Designing a minibinder against a Pseudomonas DUF1993 domain-containing protein

Target sequence: MSVYSVTIPCFAQMLRSLSSLLSKGETCARERGYDSQILLEARLAPDMHNLARQVQYACTQAQEAVQRLTQQPLQSLAPPENLAAAKALIERTLAVLASVDRAQVDEGAERQIAIALPNGITFDMTGSEYAVNWVTPQFYFHLVTAYNILRHNGVPLGKADYVQHMFAYQRQ

Starting binder sequence: MSEEKEELIKELRRIRRLMVKNTKWFRKKMRKKIESGESSEEELEKDFKEFLLQMGRFASRFRRYAAMLAAQ

The two are predicted to dock like this:
């Protein structure tokens, strides 16, 4: 299995969906007469990260997949200050995903990767283990949480909005 | 005031604001639809049911966070 095929294009398609979800949130806020900052600062629970941070972390995971699998330095991302900045961050992340090809990413499959947590715990894994067991669950956790924050706060979303790319497979 | 208590208060304010804004919006939307005559009775009932479900979700979350705040 290609590490590229289960990360890069998958993350790209889901980030495009996330950008569309944010646009629906912006439209919802405008139509209902509230500041879209309410959505950006909203969270599912008091001890969970808000929408701005969920977008930041989804983009961070996608960007780090490129950086780690192709031996580039890790670069931090700042949380977006508004929905326009959130969509701009997604666009920059899509450009990062587009900057690598299959061969570059797949060369990282057997490479040793260290995941260092702020609490001092470090996980050592191959690029293949990282792709399947770390970055993919982390990316989708933040993606799904962003969807849920928007829907939980009244944005008219359904599962079709989350998987809009599935219409490419629609039986004719 | 603890960081957790401050965040709960912020969330309660956000929920209140969303409930007020969505209620005002929905009232205006329904008035326009009824006056125009463009919507069937079934469509109006569906809209109202969806609005009530969303307000119920806001109210449930508000009650939970208010209870958490009171326990501190």

All structures and outcomes here are computed, so every statement about binding is a prediction rather than a measurement.

1. What happens when F is replaced by I at position 58, in the binder's second helix? Result: The modelled interface deteriorates. F58 rests against target N153, whereas with I58 the binder cannot be placed reliably. A shorter, branched side chain may be a poor substitute for the flat ring. The starting design stays.

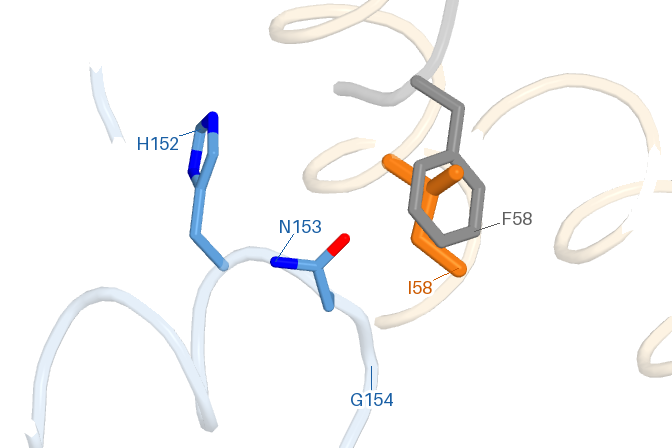
F to I at position 58 near target H152, N153 and G154, with the old side chain gray, the new one orange and target residues blue. Dashes in these pictures mark polar contacts in a single prediction; the description keeps to bonds found in a majority of the models.

2. How does the binder respond to E to D at position 11 and N to W at position 22, both in its first helix? Result: The modelled interface holds roughly steady. D11 keeps the salt bridge to target R43 but no longer packs against it. W22 lies against target R32 and G154, giving up the hydrogen bond from N22 to R32. Binder E7 also loses its hold on R43. The pair is not kept.

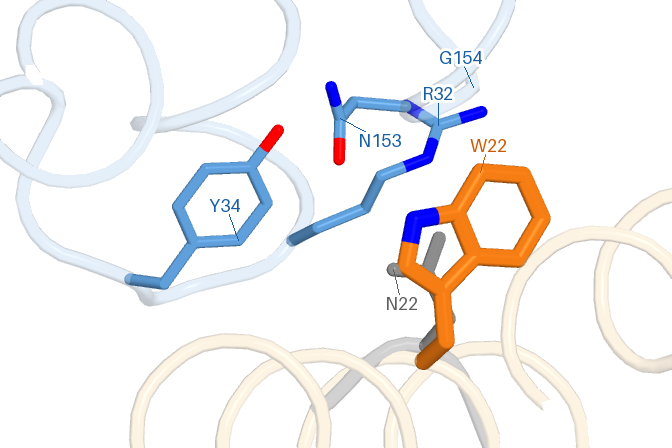
N to W at position 22, with target R32, Y34, N153 and G154.

3. What comes of R to H at position 14, in the first helix, with Y to S at position 65, in the second? Result: There is little change in the modelled interface. H14 gives up the salt bridge to target E41, instead touching I38 and hydrogen bonding to N153. Small S65 makes no lasting contact, where Y65 reached the target loop at L44 and P46. The new contacts may offset the losses, and the starting design remains.

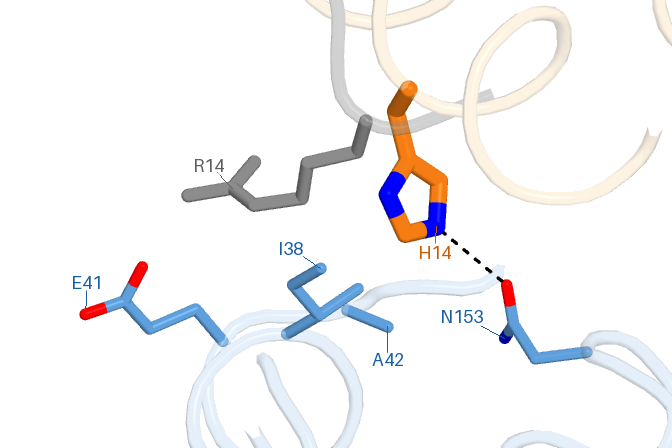
R to H at position 14, with target I38, E41, A42 and N153.

4. What does E to R at position 11 do? Result: The modelled interface deteriorates, and no dependable bound arrangement emerges. Binder E11 formed a salt bridge with target R43. Reversing the charge removes that attraction and probably sets two positive side chains against each other. The replacement is dropped.

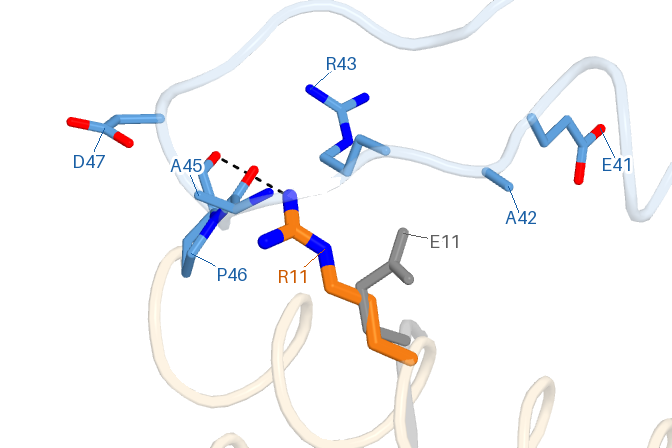
E to R at position 11, with target E41, A42, R43, A45, P46 and D47.

5. What about E to D at position 11 on its own? Result: The modelled interface improves greatly. D11 keeps the salt bridge to target R43 with a shorter side chain. Binder R14 now packs against target I38 and no longer sits close to the like charge of R43, while binder R57 meets target H152 and binder E7 loses its bridge to R43. The shorter acid may let the helices settle more favorably. Since step 2 included this replacement without a gain, W22 appears to have cancelled the benefit. The D11 variant becomes the best design so far.

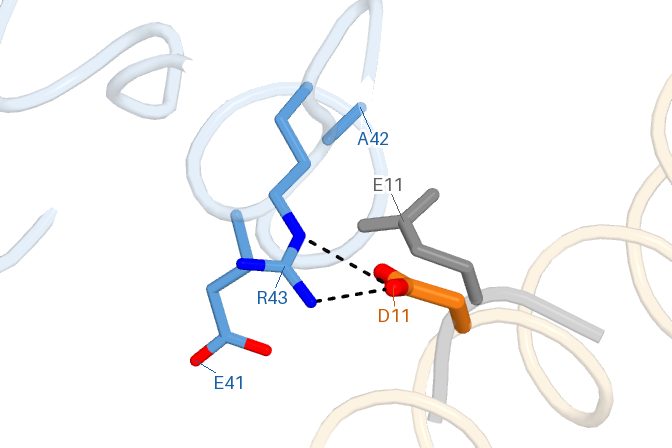
E to D at position 11, with target E41, A42 and R43.

6. What follows from K to A at position 21, in the first helix, and R to D at position 61, in the second? Result: The modelled interface improves. A21 still touches target Y34, though the contacts K21 made with G33 are gone. D61 keeps the packing and hydrogen bond with target H152 but loses the bond to N153. Removing positive charge near target R32 and H152 might help, although neither replacement can be credited separately. Both are carried forward.

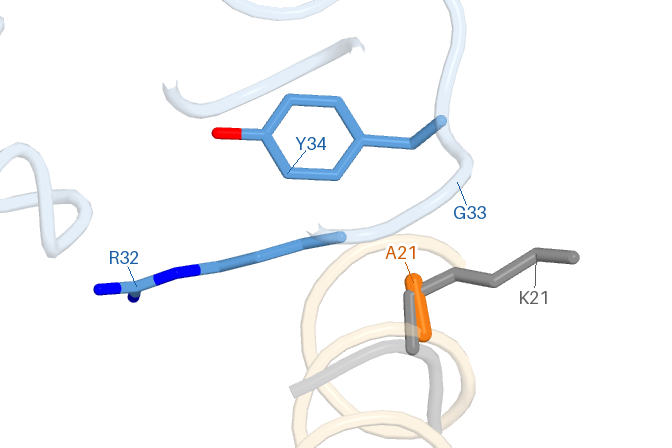
K to A at position 21, with target R32, G33 and Y34.

7. How do Q to R at position 54 and Y to F at position 65, both in the second helix, affect the design? Result: The modelled interface deteriorates against the best design so far. Q54 hydrogen bonds to the target backbone at H152 and G154, whereas R54 bonds at R151 and H152. F65 still packs against target A45 and P46 and adds R43, but lacks the hydroxyl for the bond Y65 made to the R43 backbone. That loss, or the added positive charge near R151, could be responsible. Neither replacement is kept.

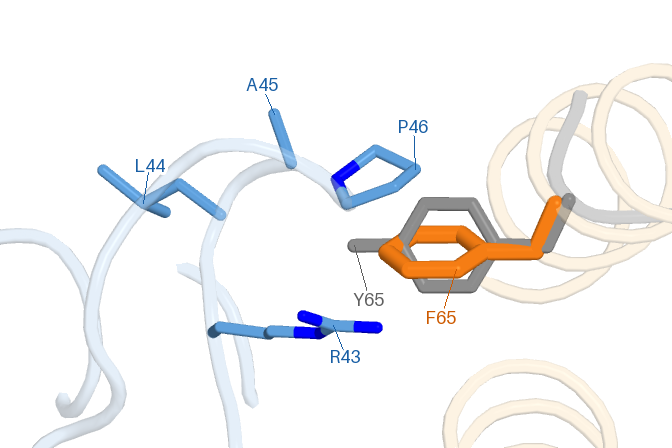
Y to F at position 65, with target R43, L44, A45 and P46.

8. What is the effect of M to L at position 68, near the binder's C-terminus? Result: The modelled interface is essentially unchanged. Both side chains rest against target P46, suggesting that either hydrophobic shape suits the proline ring. The best design so far keeps M68.

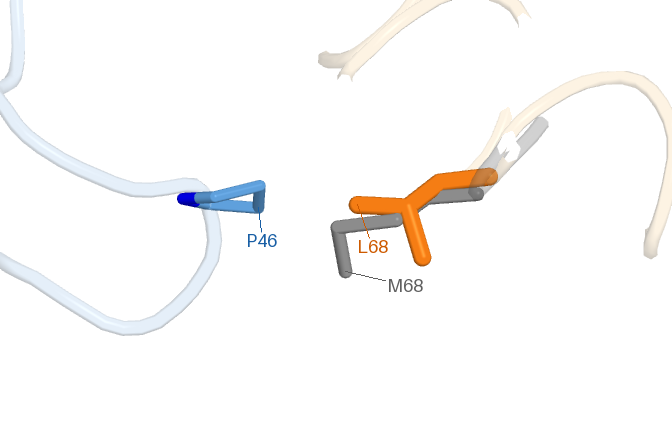
M to L at position 68, with target P46.

9. What happens with E to R at position 7 and N to D at position 22, both in the first helix? Result: Together they make the modelled interface deteriorate. E7 only grazed target R43, but R7 presses a like charge against it. D22 turns the hydrogen bond with target R32 into a salt bridge. Elsewhere, binder R14 loses its bridge to target E41, and binder L18 loses contact with target N153. Repulsion at R43 is a plausible cause, though the replacements are not tested apart. Both are discarded.

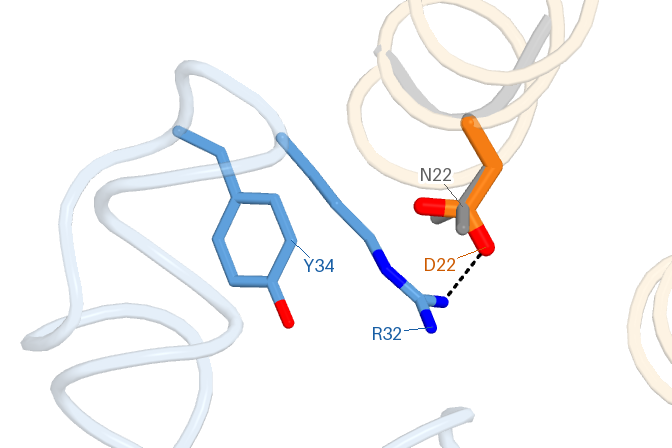
N to D at position 22, with target R32 and Y34.

10. How does the design fare with F to M at position 58? Result: The modelled interface deteriorates. M58 hardly reaches target N153, against which F58 packed, and binder Q54 loses its hydrogen bond to the backbone of target G154. Together with step 1, this suggests that hydrophobicity is not enough here and that a broad ring matters. F58 stays.

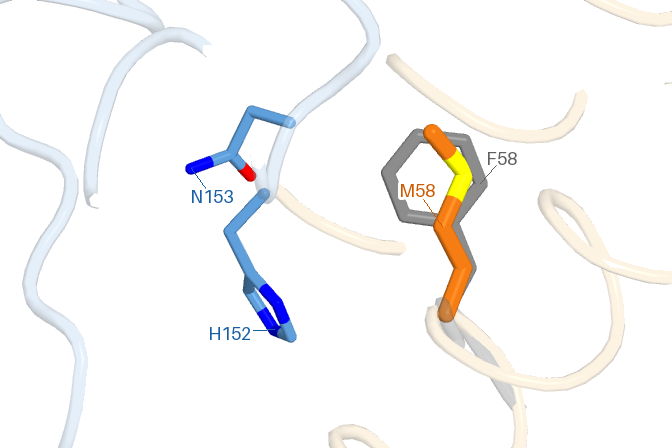
F to M at position 58, with target H152 and N153.

11. What do D to Q at position 61 and M to V at position 68 bring? Result: The modelled interface stays about level. Q61 keeps the contacts with target H152 and adds a hydrogen bond to N153, while the shorter V68 only brushes target P46. Either the effects balance or both are small, and a negative charge at binder position 61 seems dispensable. The pair is not adopted.

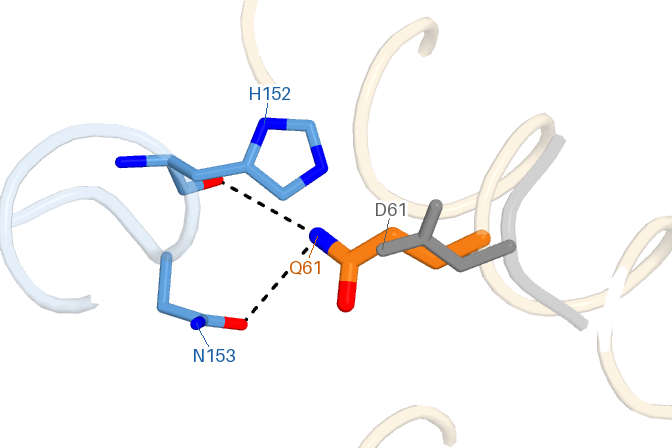
D to Q at position 61, with target H152 and N153.

12. What is the outcome of R to K at position 14 with D to T at position 61? Result: This combination makes the modelled interface deteriorate. K14 retains the packing against target I38 and E41 and the salt bridge to E41, but lacks the bond R14 made to the E41 backbone. T61 still hydrogen bonds to target H152 without packing against it. Either loss might contribute, so the cause stays open. The best design so far is unchanged.

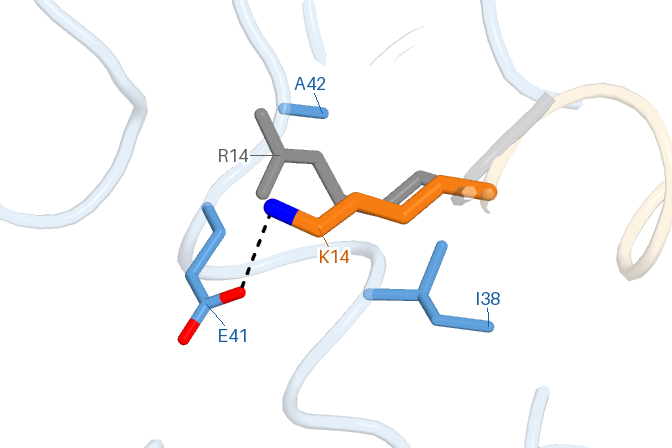
R to K at position 14, with target I38, E41 and A42.

13. How does the binder respond to F to W at position 58 and M to A at position 68? Result: The modelled interface improves. W58 packs against target N153 as F58 did and adds a hydrogen bond to it, something the indole NH makes possible. A68 retains only a faint contact with target P46. The contacts point toward W58 as the source of the gain, but the two replacements are not separated. Both enter the best design so far.

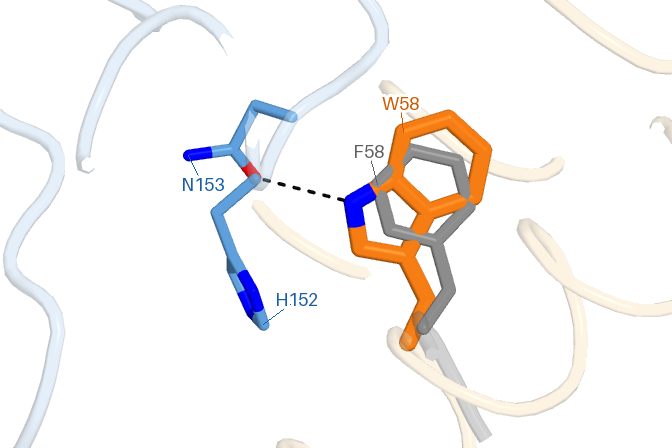
F to W at position 58, with target H152 and N153.

14. What does W to Q at position 58 do? Result: The modelled interface deteriorates sharply. Q58 hydrogen bonds to the backbone of target H152 but loses both the packing and the bond with N153. A flexible polar side chain apparently cannot stand in for the ring, consistent with the other non-aromatic residues tried here. W58 is retained.

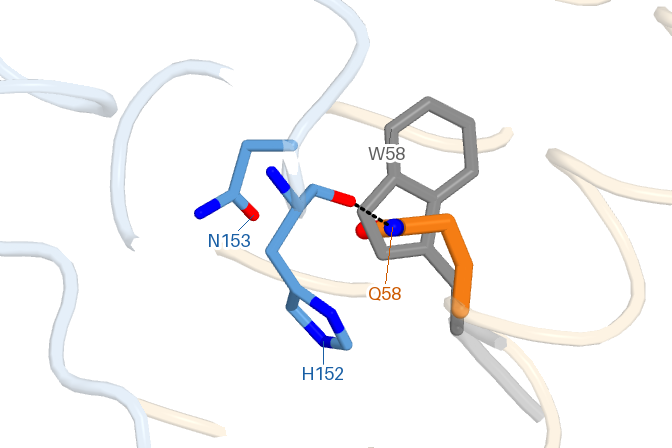
W to Q at position 58, with target H152 and N153.

15. What comes of E to D at position 7? Result: The modelled interface neither improves nor deteriorates appreciably. Both acids make only glancing contact with target R43, so side-chain length probably matters little at this edge of the site. Binder E7 stays.

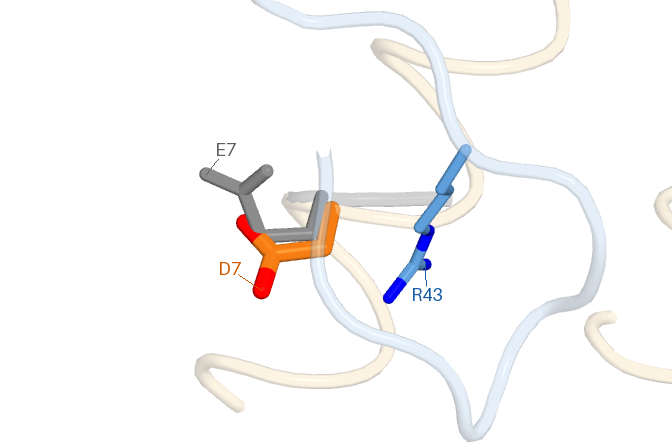
E to D at position 7, with target R43.

16. What happens with R to A at position 14 and D to Q at position 61? Result: The modelled interface remains much the same. A14 loses the salt bridge to target E41 and scarcely touches I38, but binder K10 now bridges to E41. Q61 keeps the contacts with target H152 and adds a bond to the R43 backbone, while binder R64 loses its bond to target L44. The new contacts may compensate for the lost ones. The pair is not kept.

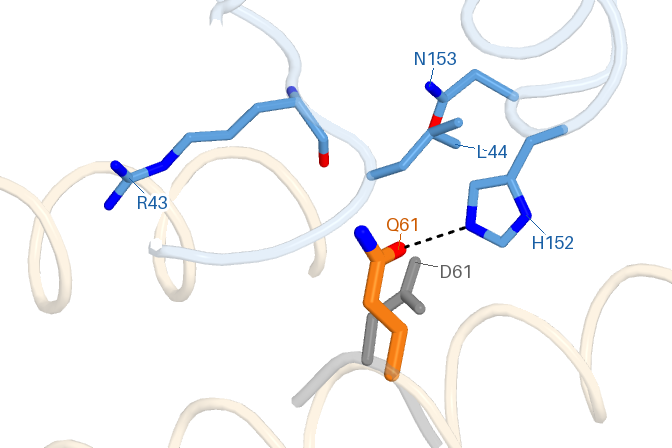
D to Q at position 61, with target R43, L44, H152 and N153.

The best design overall comes from step 13, and its modelled interface is confidently predicted and greatly improved over the start. It carries E to D at position 11, K to A at position 21, F to W at position 58, R to D at position 61 and M to A at position 68.

Final binder sequence: MSEEKEELIKDLRRIRRLMVANTKWFRKKMRKKIESGESSEEELEKDFKEFLLQMGRWASDFRRYAAALAAQ

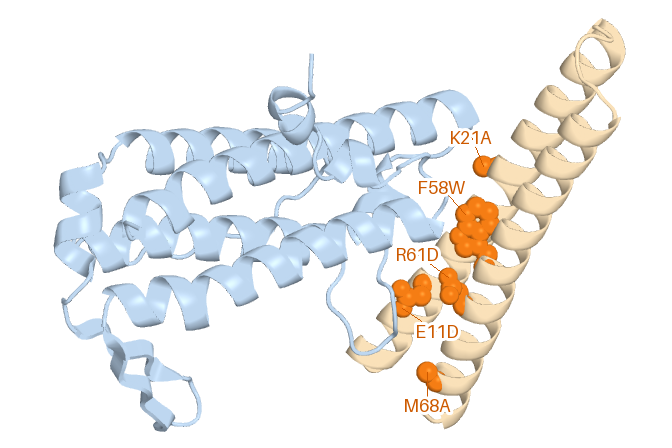
The whole final complex, with the target pale blue, the binder pale orange and side chains that differ from the start as orange spheres.

What does this target want from a binder? The predictions most clearly favor a short acid at binder position 11, paired with target R43, and an aromatic ring at position 58, against target N153. D and W fill these roles in the best design, though F also serves at 58. They disfavor R at 11 and I, M or Q at 58.

Around these anchors, the predictions favor a polar side chain at binder position 61, such as D or Q, that both packs against and hydrogen bonds to target H152. Binder Q54 and Y65 bond to the target backbone, while L18, A21, N22 and W25 cover the patch around target R32, Y34 and I38. Binder R14 pairs with target E41 but appears replaceable when other contacts compensate, and position 68 tolerates L, V or A in the combinations tried. W at 22 appears unfavorable. R7 with D22, R54 with F65, and K14 with T61 are disfavored as pairs, without showing which member is responsible.